The surface covered by the binder on the bacterial CRISPR-associated endoribonuclease Cas2 consists mainly of β-strands, bordered by loops and a short helical stretch. It presents a mixture of hydrophobic, polar and charged side chains.

Target sequence: MINNSIDIMRMIVFFDLPTITVKNKRDYVRFRKFLIKDGFDMIQWSVYCRIIAGKDSEESHFKRIKDNLPPEGSVRCLTVTEKQYASIEILVGKPKRQEIKVGGTQLLLF

The binder was a 91-residue helical miniprotein with this starting sequence: SEMDVYIQNELGGINALVQILKKIVRSPLVTSPPVRANVAALKDFLEGMFAKVKNLLKDRTSDTAKKQKKELKALYKMFKDLVGEFERKNA

Computed backbone of the complex, before any changes:
């Protein structure tokens, strides 16, 4: 594993999807399930994050997100350095238990 | 209530994205094209989210809604200050 955290990034997916109709709710659940299956962790409601190892991984995840978009709403995606992401967790309060294990284990305990 | 929980979750999402914006705006690469693209994407999305939550709160008068309106106003001020900081750095 590369120990240089500058080469490790995080992809953040954030979305605003309708949840009014039965179809809307089904599409919402399907998209969230896809993100979890694709290795994304929930930071907050409608904000998901995943570790990205290199440009090819970013392109692969972006393509799969595009292939699994719900028909309505907005989905946005951006990439940040791991350094920026780790600082964000400290500032937003207590990290979620899962993020402590990933961040601490990969950054501090690995 | 169900709507109170929904609004609180949306405020949580806004808060997370505002904190991400803050770190991006204060990063050493703040003038690079990828950072400018990220700020534009966050700004546009957050403007929509603020408008959405403001609209959900506009006719609500409960104590919970009053607290949520106050939280929304504080987050919006922080957001606008960060956008201003970014624009000054890229002037």
């Amino acid at each position: 594993m590369i120990n240089n955290s500058i080469d490790i990034m995080r992809m953040i997916v954030f979305f605003d999807l309708p949840t009014i109709t039965v179809k809307n709710k089904r599409d919402y659940v399907r998209f969230r399930k896809f993100l979890i299956k694709d290795g994304f962790d929930m930071i907050q409601w409608s904000v998901y994050c995943r570790i990205i190892a290199g440009k090819d991984s970013e392109e692969s995840h972006f393509k799969r997100i595009k292939d699994n978009l719900p028909p309505e709403g907005s989905v946005r995606c951006l990439t940040v350095t791991e350094k920026q992401y780790a600082s964000i967790e400290i500032l937003v309060g207590k990290p979620k238990r899962q993020e402590i294990k990933v961040g601490g284990t990969q950054l501090l305990l690995f | 209530s169900e709507m109170d929980v929904y609004i609180q979750n949306e405020l949580g999402g806004i808060n997370a994205l505002v904190q991400i914006l803050k770190k991006i705006v204060r990063s050493p690469l703040v003038t690079s094209p990828p950072v400018r693209a990220n700020v534009a994407a966050l700004k546009d999305f957050l403007e929509g989210m603020f408008a959405k939550v403001k609209n959900l709160l506009k006719d609500r008068t409960s104590d919970t809604a009053k607290k949520q309106k106050k939280e929304l106003k504080a987050l919006y001020k922080m957001f606008k200050d960060l956008v201003g900081e970014f624009e000054r750095k890229n002037a």

Each step edited the parent, meaning the best binder design up to that point. All structures were predicted, and each effect came from comparing modelled interfaces rather than from measurement.

## Step 1: F45I

F45I, in helix 2, was predicted to be harmful. It replaced an aromatic ring with a smaller, branched side chain, but neither the starting design nor the variant could be placed reliably on Cas2, so contacts could not explain the result.

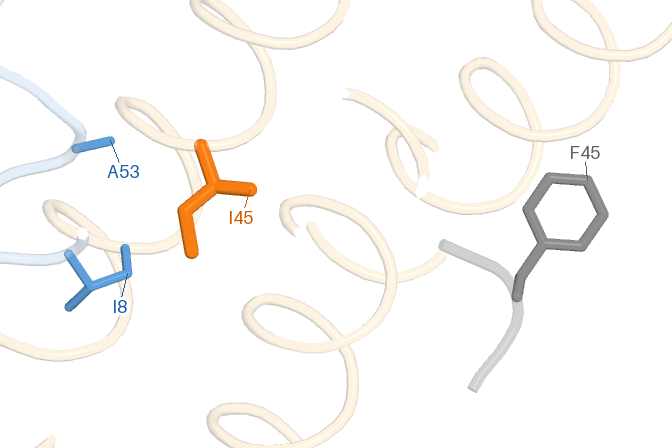
F45I (old side chain gray, new orange) is shown with target Ile8 and Ala53 (blue), with the parent overlaid on the variant's pose. Dashes in these pictures mark polar contacts in a single prediction; the text follows the consensus of the predictions, so the two can differ.

## Step 2: A41Y

With A41Y, computed binding went down. The edit put a large phenolic side chain in place of a methyl group on helix 2. The binding mode remained uncertain, leaving the cause unresolved, and alanine was retained.

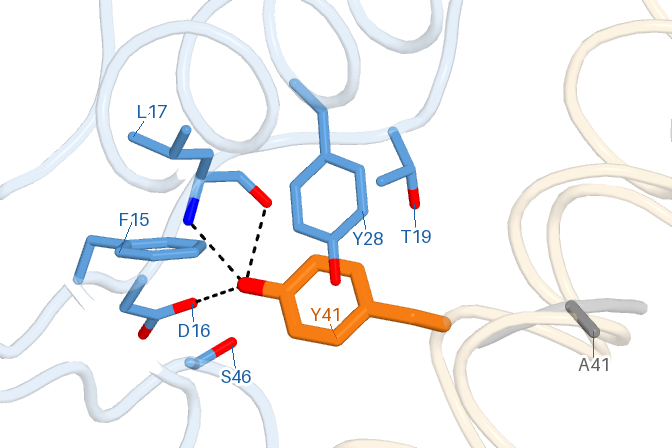
A41Y is shown with target Phe15, Asp16, Leu17 and Tyr28, with the parent overlaid on the variant's pose.

## Step 3: Q19W and K52N

Q19W and K52N together lowered predicted affinity. The first added a bulky indole to helix 1, and the second removed a positive charge from helix 2. Neither design had a dependable pose, and the two effects could not be separated. The starting design remained the parent.

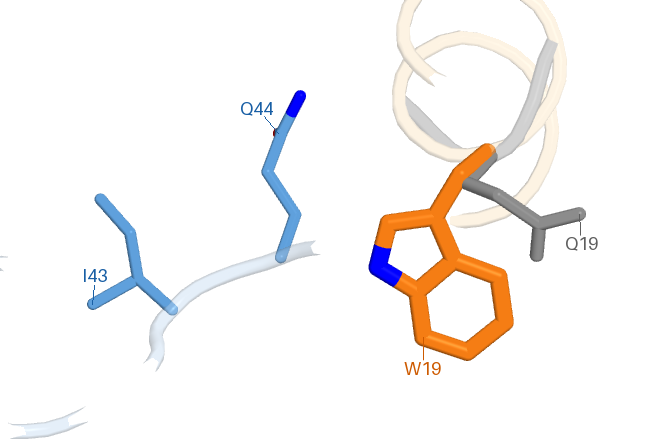
Q19W is shown with target Ile43 and Gln44, with the parent overlaid on the variant's pose.

## Step 4: V35T

V35T made the modelled interaction much stronger. The binder now adopted a well-defined pose, in which Thr35 of helix 2 formed a hydrogen bond to target Gln84. Threonine has nearly the shape of valine but carries a hydroxyl in place of one methyl group, which probably made it a better partner for the glutamine amide without demanding more room. This variant became the parent.

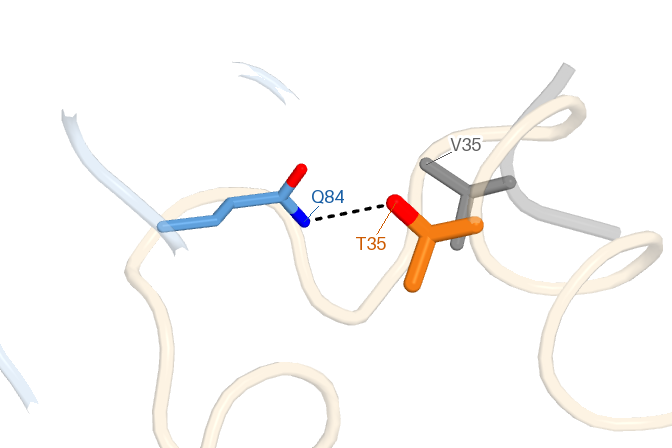
V35T is shown with target Gln84.

## Step 5: N38H

N38H was expected to reduce affinity greatly. In the parent, Asn38 of helix 2 lay against target Leu78 and hydrogen-bonded to the backbone of target Thr79. Histidine kept both interactions and also reached target Val80, while the pose shifted and binder Ile20 met target Tyr85. These added contacts did not explain the loss, although the larger ring may have fitted less comfortably beside the strand. Asparagine was retained.

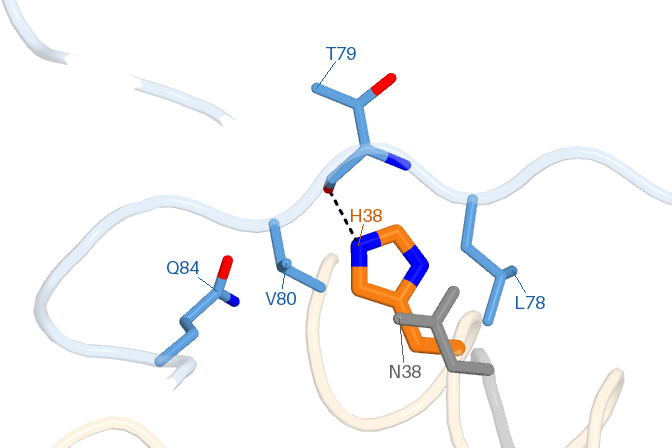
N38H is shown with target Leu78, Thr79, Val80 and Gln84.

## Step 6: L29Y

Predicted affinity was lower with L29Y. Leu29, in a binder loop, had only grazed target Thr81 and Gln84, and tyrosine made similarly marginal contact with target Lys83. The ring thus found no substantial packing surface, although such light contacts gave no clear reason for the decline. The edit was dropped.

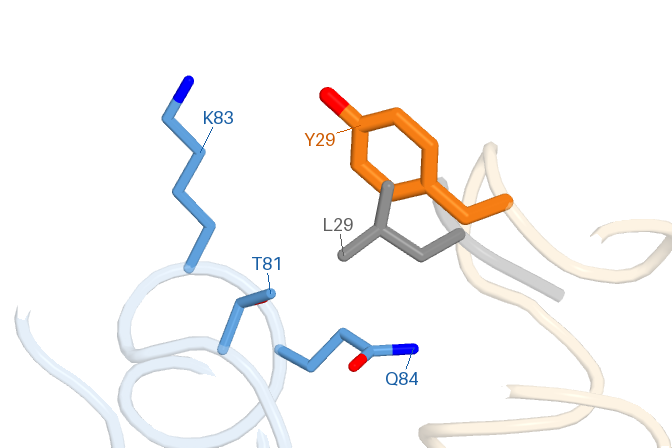
L29Y is shown with target Thr81, Lys83 and Gln84.

## Step 7: N9M and N38T

Combining N9M with N38T sent computed binding sharply down. Asn9 of helix 1 had rested on target Trp45, and binder Asn38 had engaged target Leu78 and Thr79, whereas the variant had no reliable placement. The shorter threonine may have been unable to reach the target backbone. Together with step 5, this suggested a preference for asparagine at position 38, though N9M could also have been responsible. Neither edit was kept.

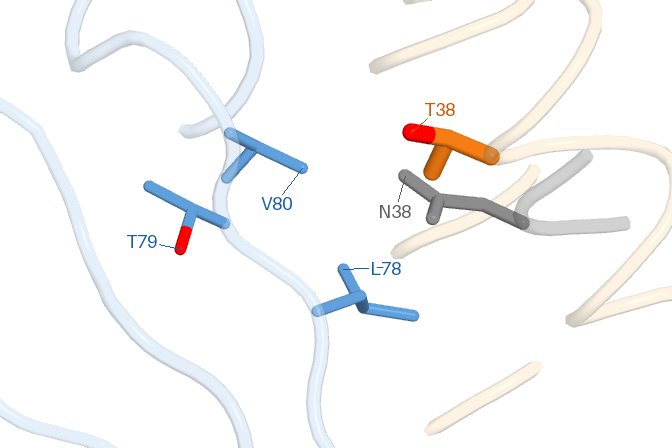
N38T is shown with target Leu78, Thr79 and Val80.

## Step 8: K23F and A41Y

The pair K23F and A41Y was predicted to be very harmful. Lys23 of helix 1 had lain against target Tyr85 and Ile88, and the backbone of binder Ala41 had hydrogen-bonded to target Arg76. With aromatic rings at both positions, the pose became uncertain, possibly through crowding. A41Y had been unfavorable alone in step 2, but its share here was unknown. The parent was unchanged.

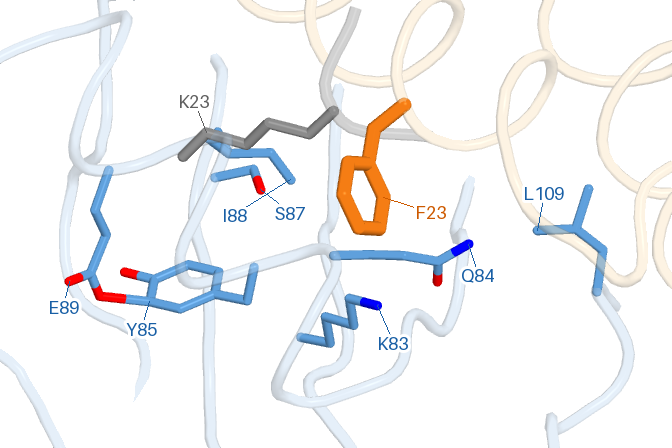
K23F is shown with target Gln84, Tyr85, Ser87 and Ile88.

## Step 9: G13Y and S27Y

The modelled interaction became much weaker with G13Y and S27Y. Gly13 of helix 1 had lightly contacted target Gln44 and Val47, while Ser27 in the binder loop had sat against target Gln84 and hydrogen-bonded to it. The variant lacked a trustworthy binding mode and was discarded. Tyrosine may have been too large for either site, since small residues often allow a backbone to approach its partner closely.

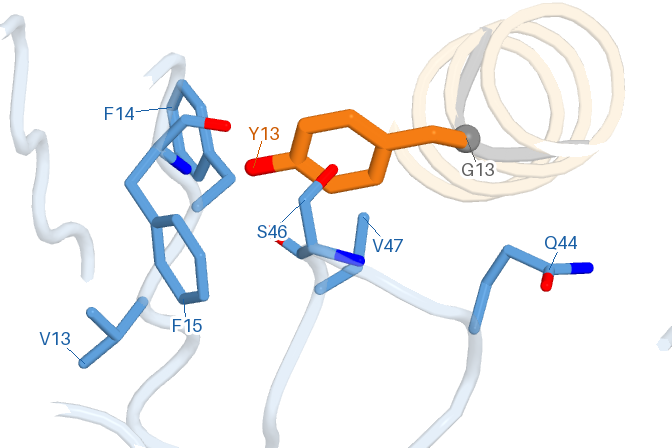
G13Y is shown with target Phe14, Gln44, Ser46 and Val47, with the variant overlaid on the parent's pose.

## Step 10: K22L and A41I

K22L with A41I was expected to enhance affinity. Lys22 of helix 1 had brushed target Ile88, and its replacement made no consistent contact. In a shifted pose, binder Ile41 packed against target Phe14 and Arg76, where alanine had offered a backbone hydrogen bond. Isoleucine plausibly filled space beside the phenyl ring and the aliphatic part of the arginine without the bulk of tyrosine, although neither edit was tested alone. Both were carried forward.

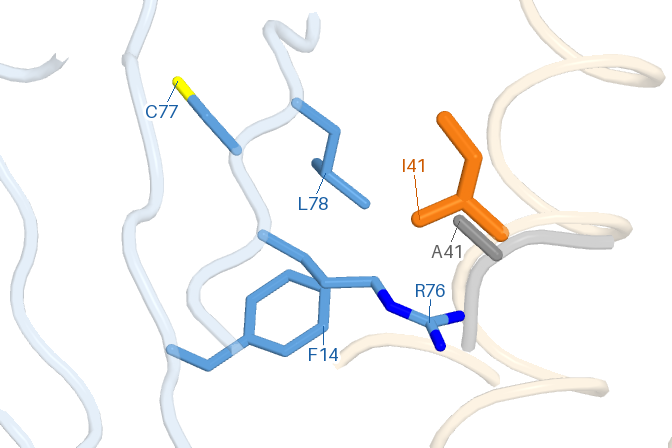
A41I is shown with target Phe14, Arg76, Cys77 and Leu78.

## Step 11: Q19I

Q19I was predicted to be harmless, leaving computed binding about the same. The pose moved, but neither glutamine nor isoleucine at this helix 1 position made a persistent target contact, so the added hydrophobic surface apparently went unused. The parent kept glutamine.

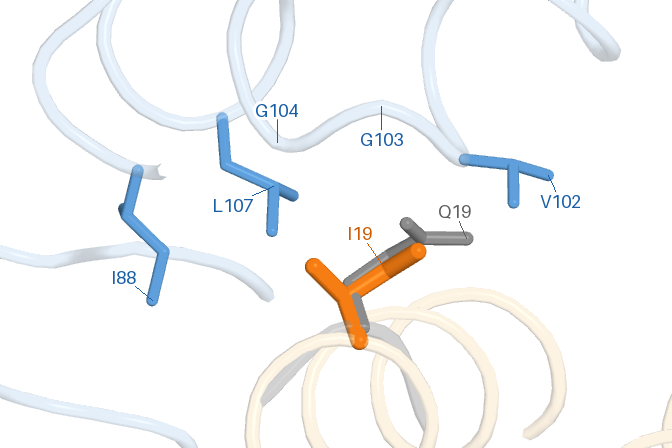
Q19I is shown with target Ile88, Val102 and Leu107.

## Step 12: L17Y

With L17Y, predicted affinity was far lower. Leu17 of helix 1 had nestled against target Phe14 and Val47, and the variant could no longer be positioned with confidence. That nonpolar patch probably suited leucine better than a longer, rigid side chain whose hydroxyl would need a partner if buried. Leucine stayed.

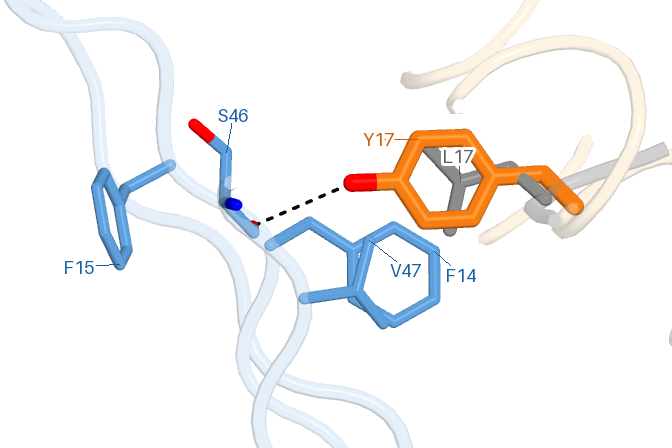
L17Y is shown with target Phe14, Phe15, Ser46 and Val47.

## Step 13: G13S

G13S left the modelled interaction essentially unchanged. Binder Gly13 had skimmed target Gln44, Trp45 and Val47, whereas serine hydrogen-bonded to the backbone of target Ser46 as the pose adjusted. A small side chain was therefore tolerated, but the new bond may only have repaid the cost of stripping water from the polar groups. The edit was not adopted.

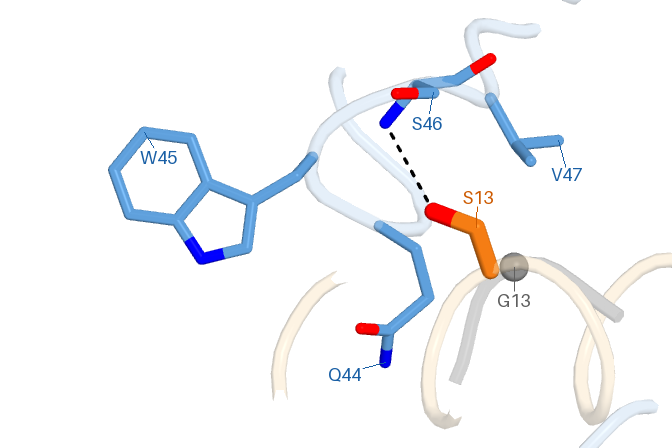
G13S is shown with target Gln44, Trp45, Ser46 and Val47.

## Step 14: T35Y and F45Q

Computed binding fell steeply with T35Y and F45Q, both in helix 2. In this parent, Thr35 was only in light contact with target Gln84, while binder Phe45 spread across target Phe14, Phe15, Asp16 and Arg76. The variant had no well-defined pose and was set aside. Loss of the broad aromatic contact was a plausible cause, as was the added bulk at position 35.

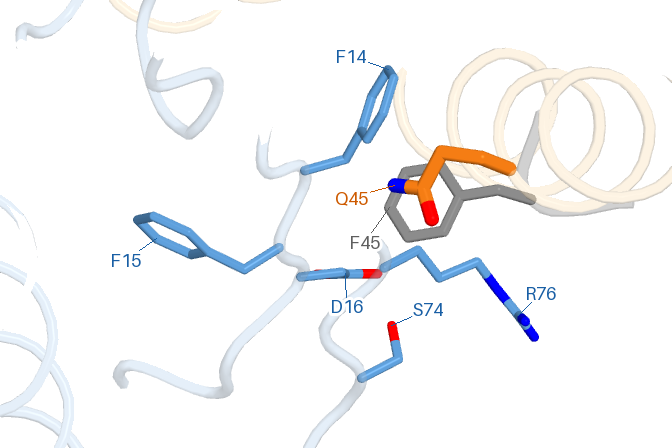
F45Q is shown with target Phe14, Phe15, Asp16 and Arg76.

## Step 15: G13S and M49K

G13S combined with M49K gave about the same predicted affinity as the parent. In place of glycine's light contacts, binder Ser13 hydrogen-bonded to target Ser46 and the backbone of target Trp45. Lys49 of helix 2 preserved methionine's packing against target Asp16 and added a salt bridge to it. However, the pose shifted and binder Ser27 lost its hydrogen bond to target Gln84, perhaps offsetting the gains. Neither edit was carried forward.

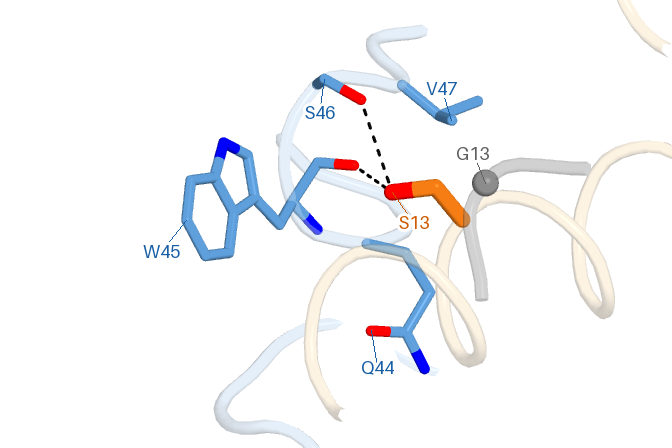
G13S in the double variant is shown with target Gln44, Trp45, Ser46 and Val47.

## Step 16: K23A and I24L

The adjacent helix 1 edits K23A and I24L were predicted to be helpful as a pair. Binder Lys23 had contacted target Ser87 and Ile88, and alanine retained only the Ile88 contact. At binder position 24, packing moved from target Val80 to Gln84, while binder Ser27 lost both its packing and its hydrogen bond with that glutamine. A shorter side chain beside a differently branched one may have seated the helix better, but their contributions were not isolated. This variant became the parent.

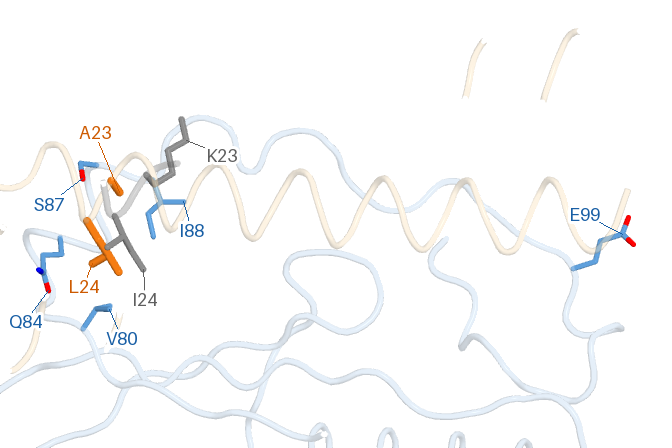
K23A and I24L are shown with target Val80, Gln84, Ser87 and Ile88.

## Step 17: V5Q and A23I

V5Q and A23I, both in helix 1, weakened the modelled interaction. Binder Val5 had made glancing contact with target Gln98, and glutamine found no stable partner. Binder Ile23 reached target Gln84 as well as Ile88. In the altered pose, binder Ser27 regained its hydrogen bond to target Gln84, but binder Leu24 lost its packing there. Isoleucine may have displaced its neighbor, although an effect of V5Q could not be excluded. Both edits were dropped.

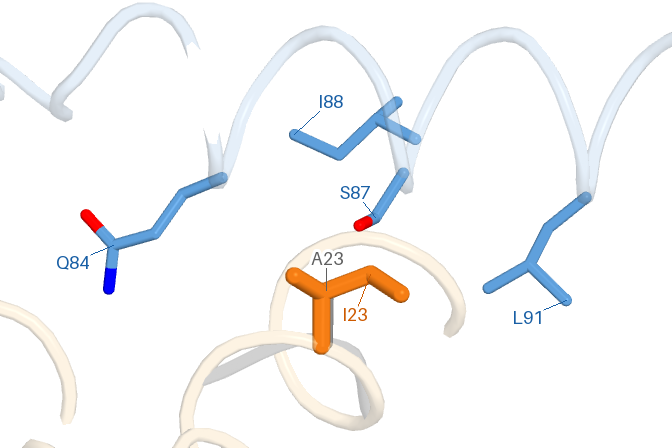
A23I is shown with target Gln84, Ser87, Ile88 and Leu91, with the parent overlaid on the variant's pose.

## Final design and target preferences

The best design came from step 16 and carried K22L, K23A, I24L, V35T and A41I. Its predicted affinity was far higher than that of the starting design, and its interface was modelled with confidence.

Final sequence: SEMDVYIQNELGGINALVQILLALVRSPLVTSPPTRANVAILKDFLEGMFAKVKNLLKDRTSDTAKKQKKELKALYKMFKDLVGEFERKNA

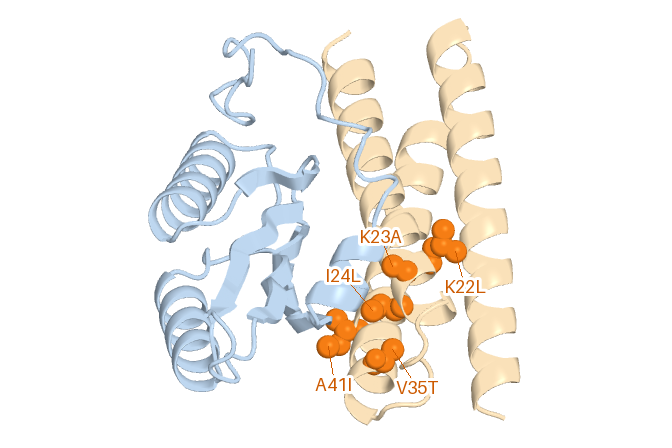
The final complex is shown with Cas2 pale blue, the binder pale orange and the side chains that differ from the start as orange spheres.

The predictions favored a hydrophobic binder face over the Cas2 strands. On helix 1, Leu17 covered target Phe14 and Val47, and binder Ile20 bridged target Ile12 and Ile88. On helix 2, Ile41 met target Arg76, binder Leu42 met target Phe14 and Leu78, and the ring of binder Phe45 spanned target Phe14 to Asp16 and Arg76. Near target Ile88 and Gln84, the favored binder pair was a small Ala23 with an aliphatic Leu24.

Around this core, the models favored compact polar side chains: binder Thr35 for target Gln84, the only gain traced to a single edit, and binder Asn38 for the backbone of target Thr79. Binder Asp44 and Lys52 formed salt bridges with target Arg76 and Asp16, respectively, while binder Asn9 and Glu10 engaged target Trp45, though none of these was edited alone. Binder position 13 accepted glycine or serine.

The predictions disfavored tyrosine at binder positions 17, 29 and 41, histidine at 38 and isoleucine at 45. Aromatic residues at 13, 19, 23, 27 and 35 also fared poorly, but were tested only in paired edits. Extra hydrogen bonds or a salt bridge did not always raise computed binding, and this surface appeared to reward side chains that matched it in both size and polarity.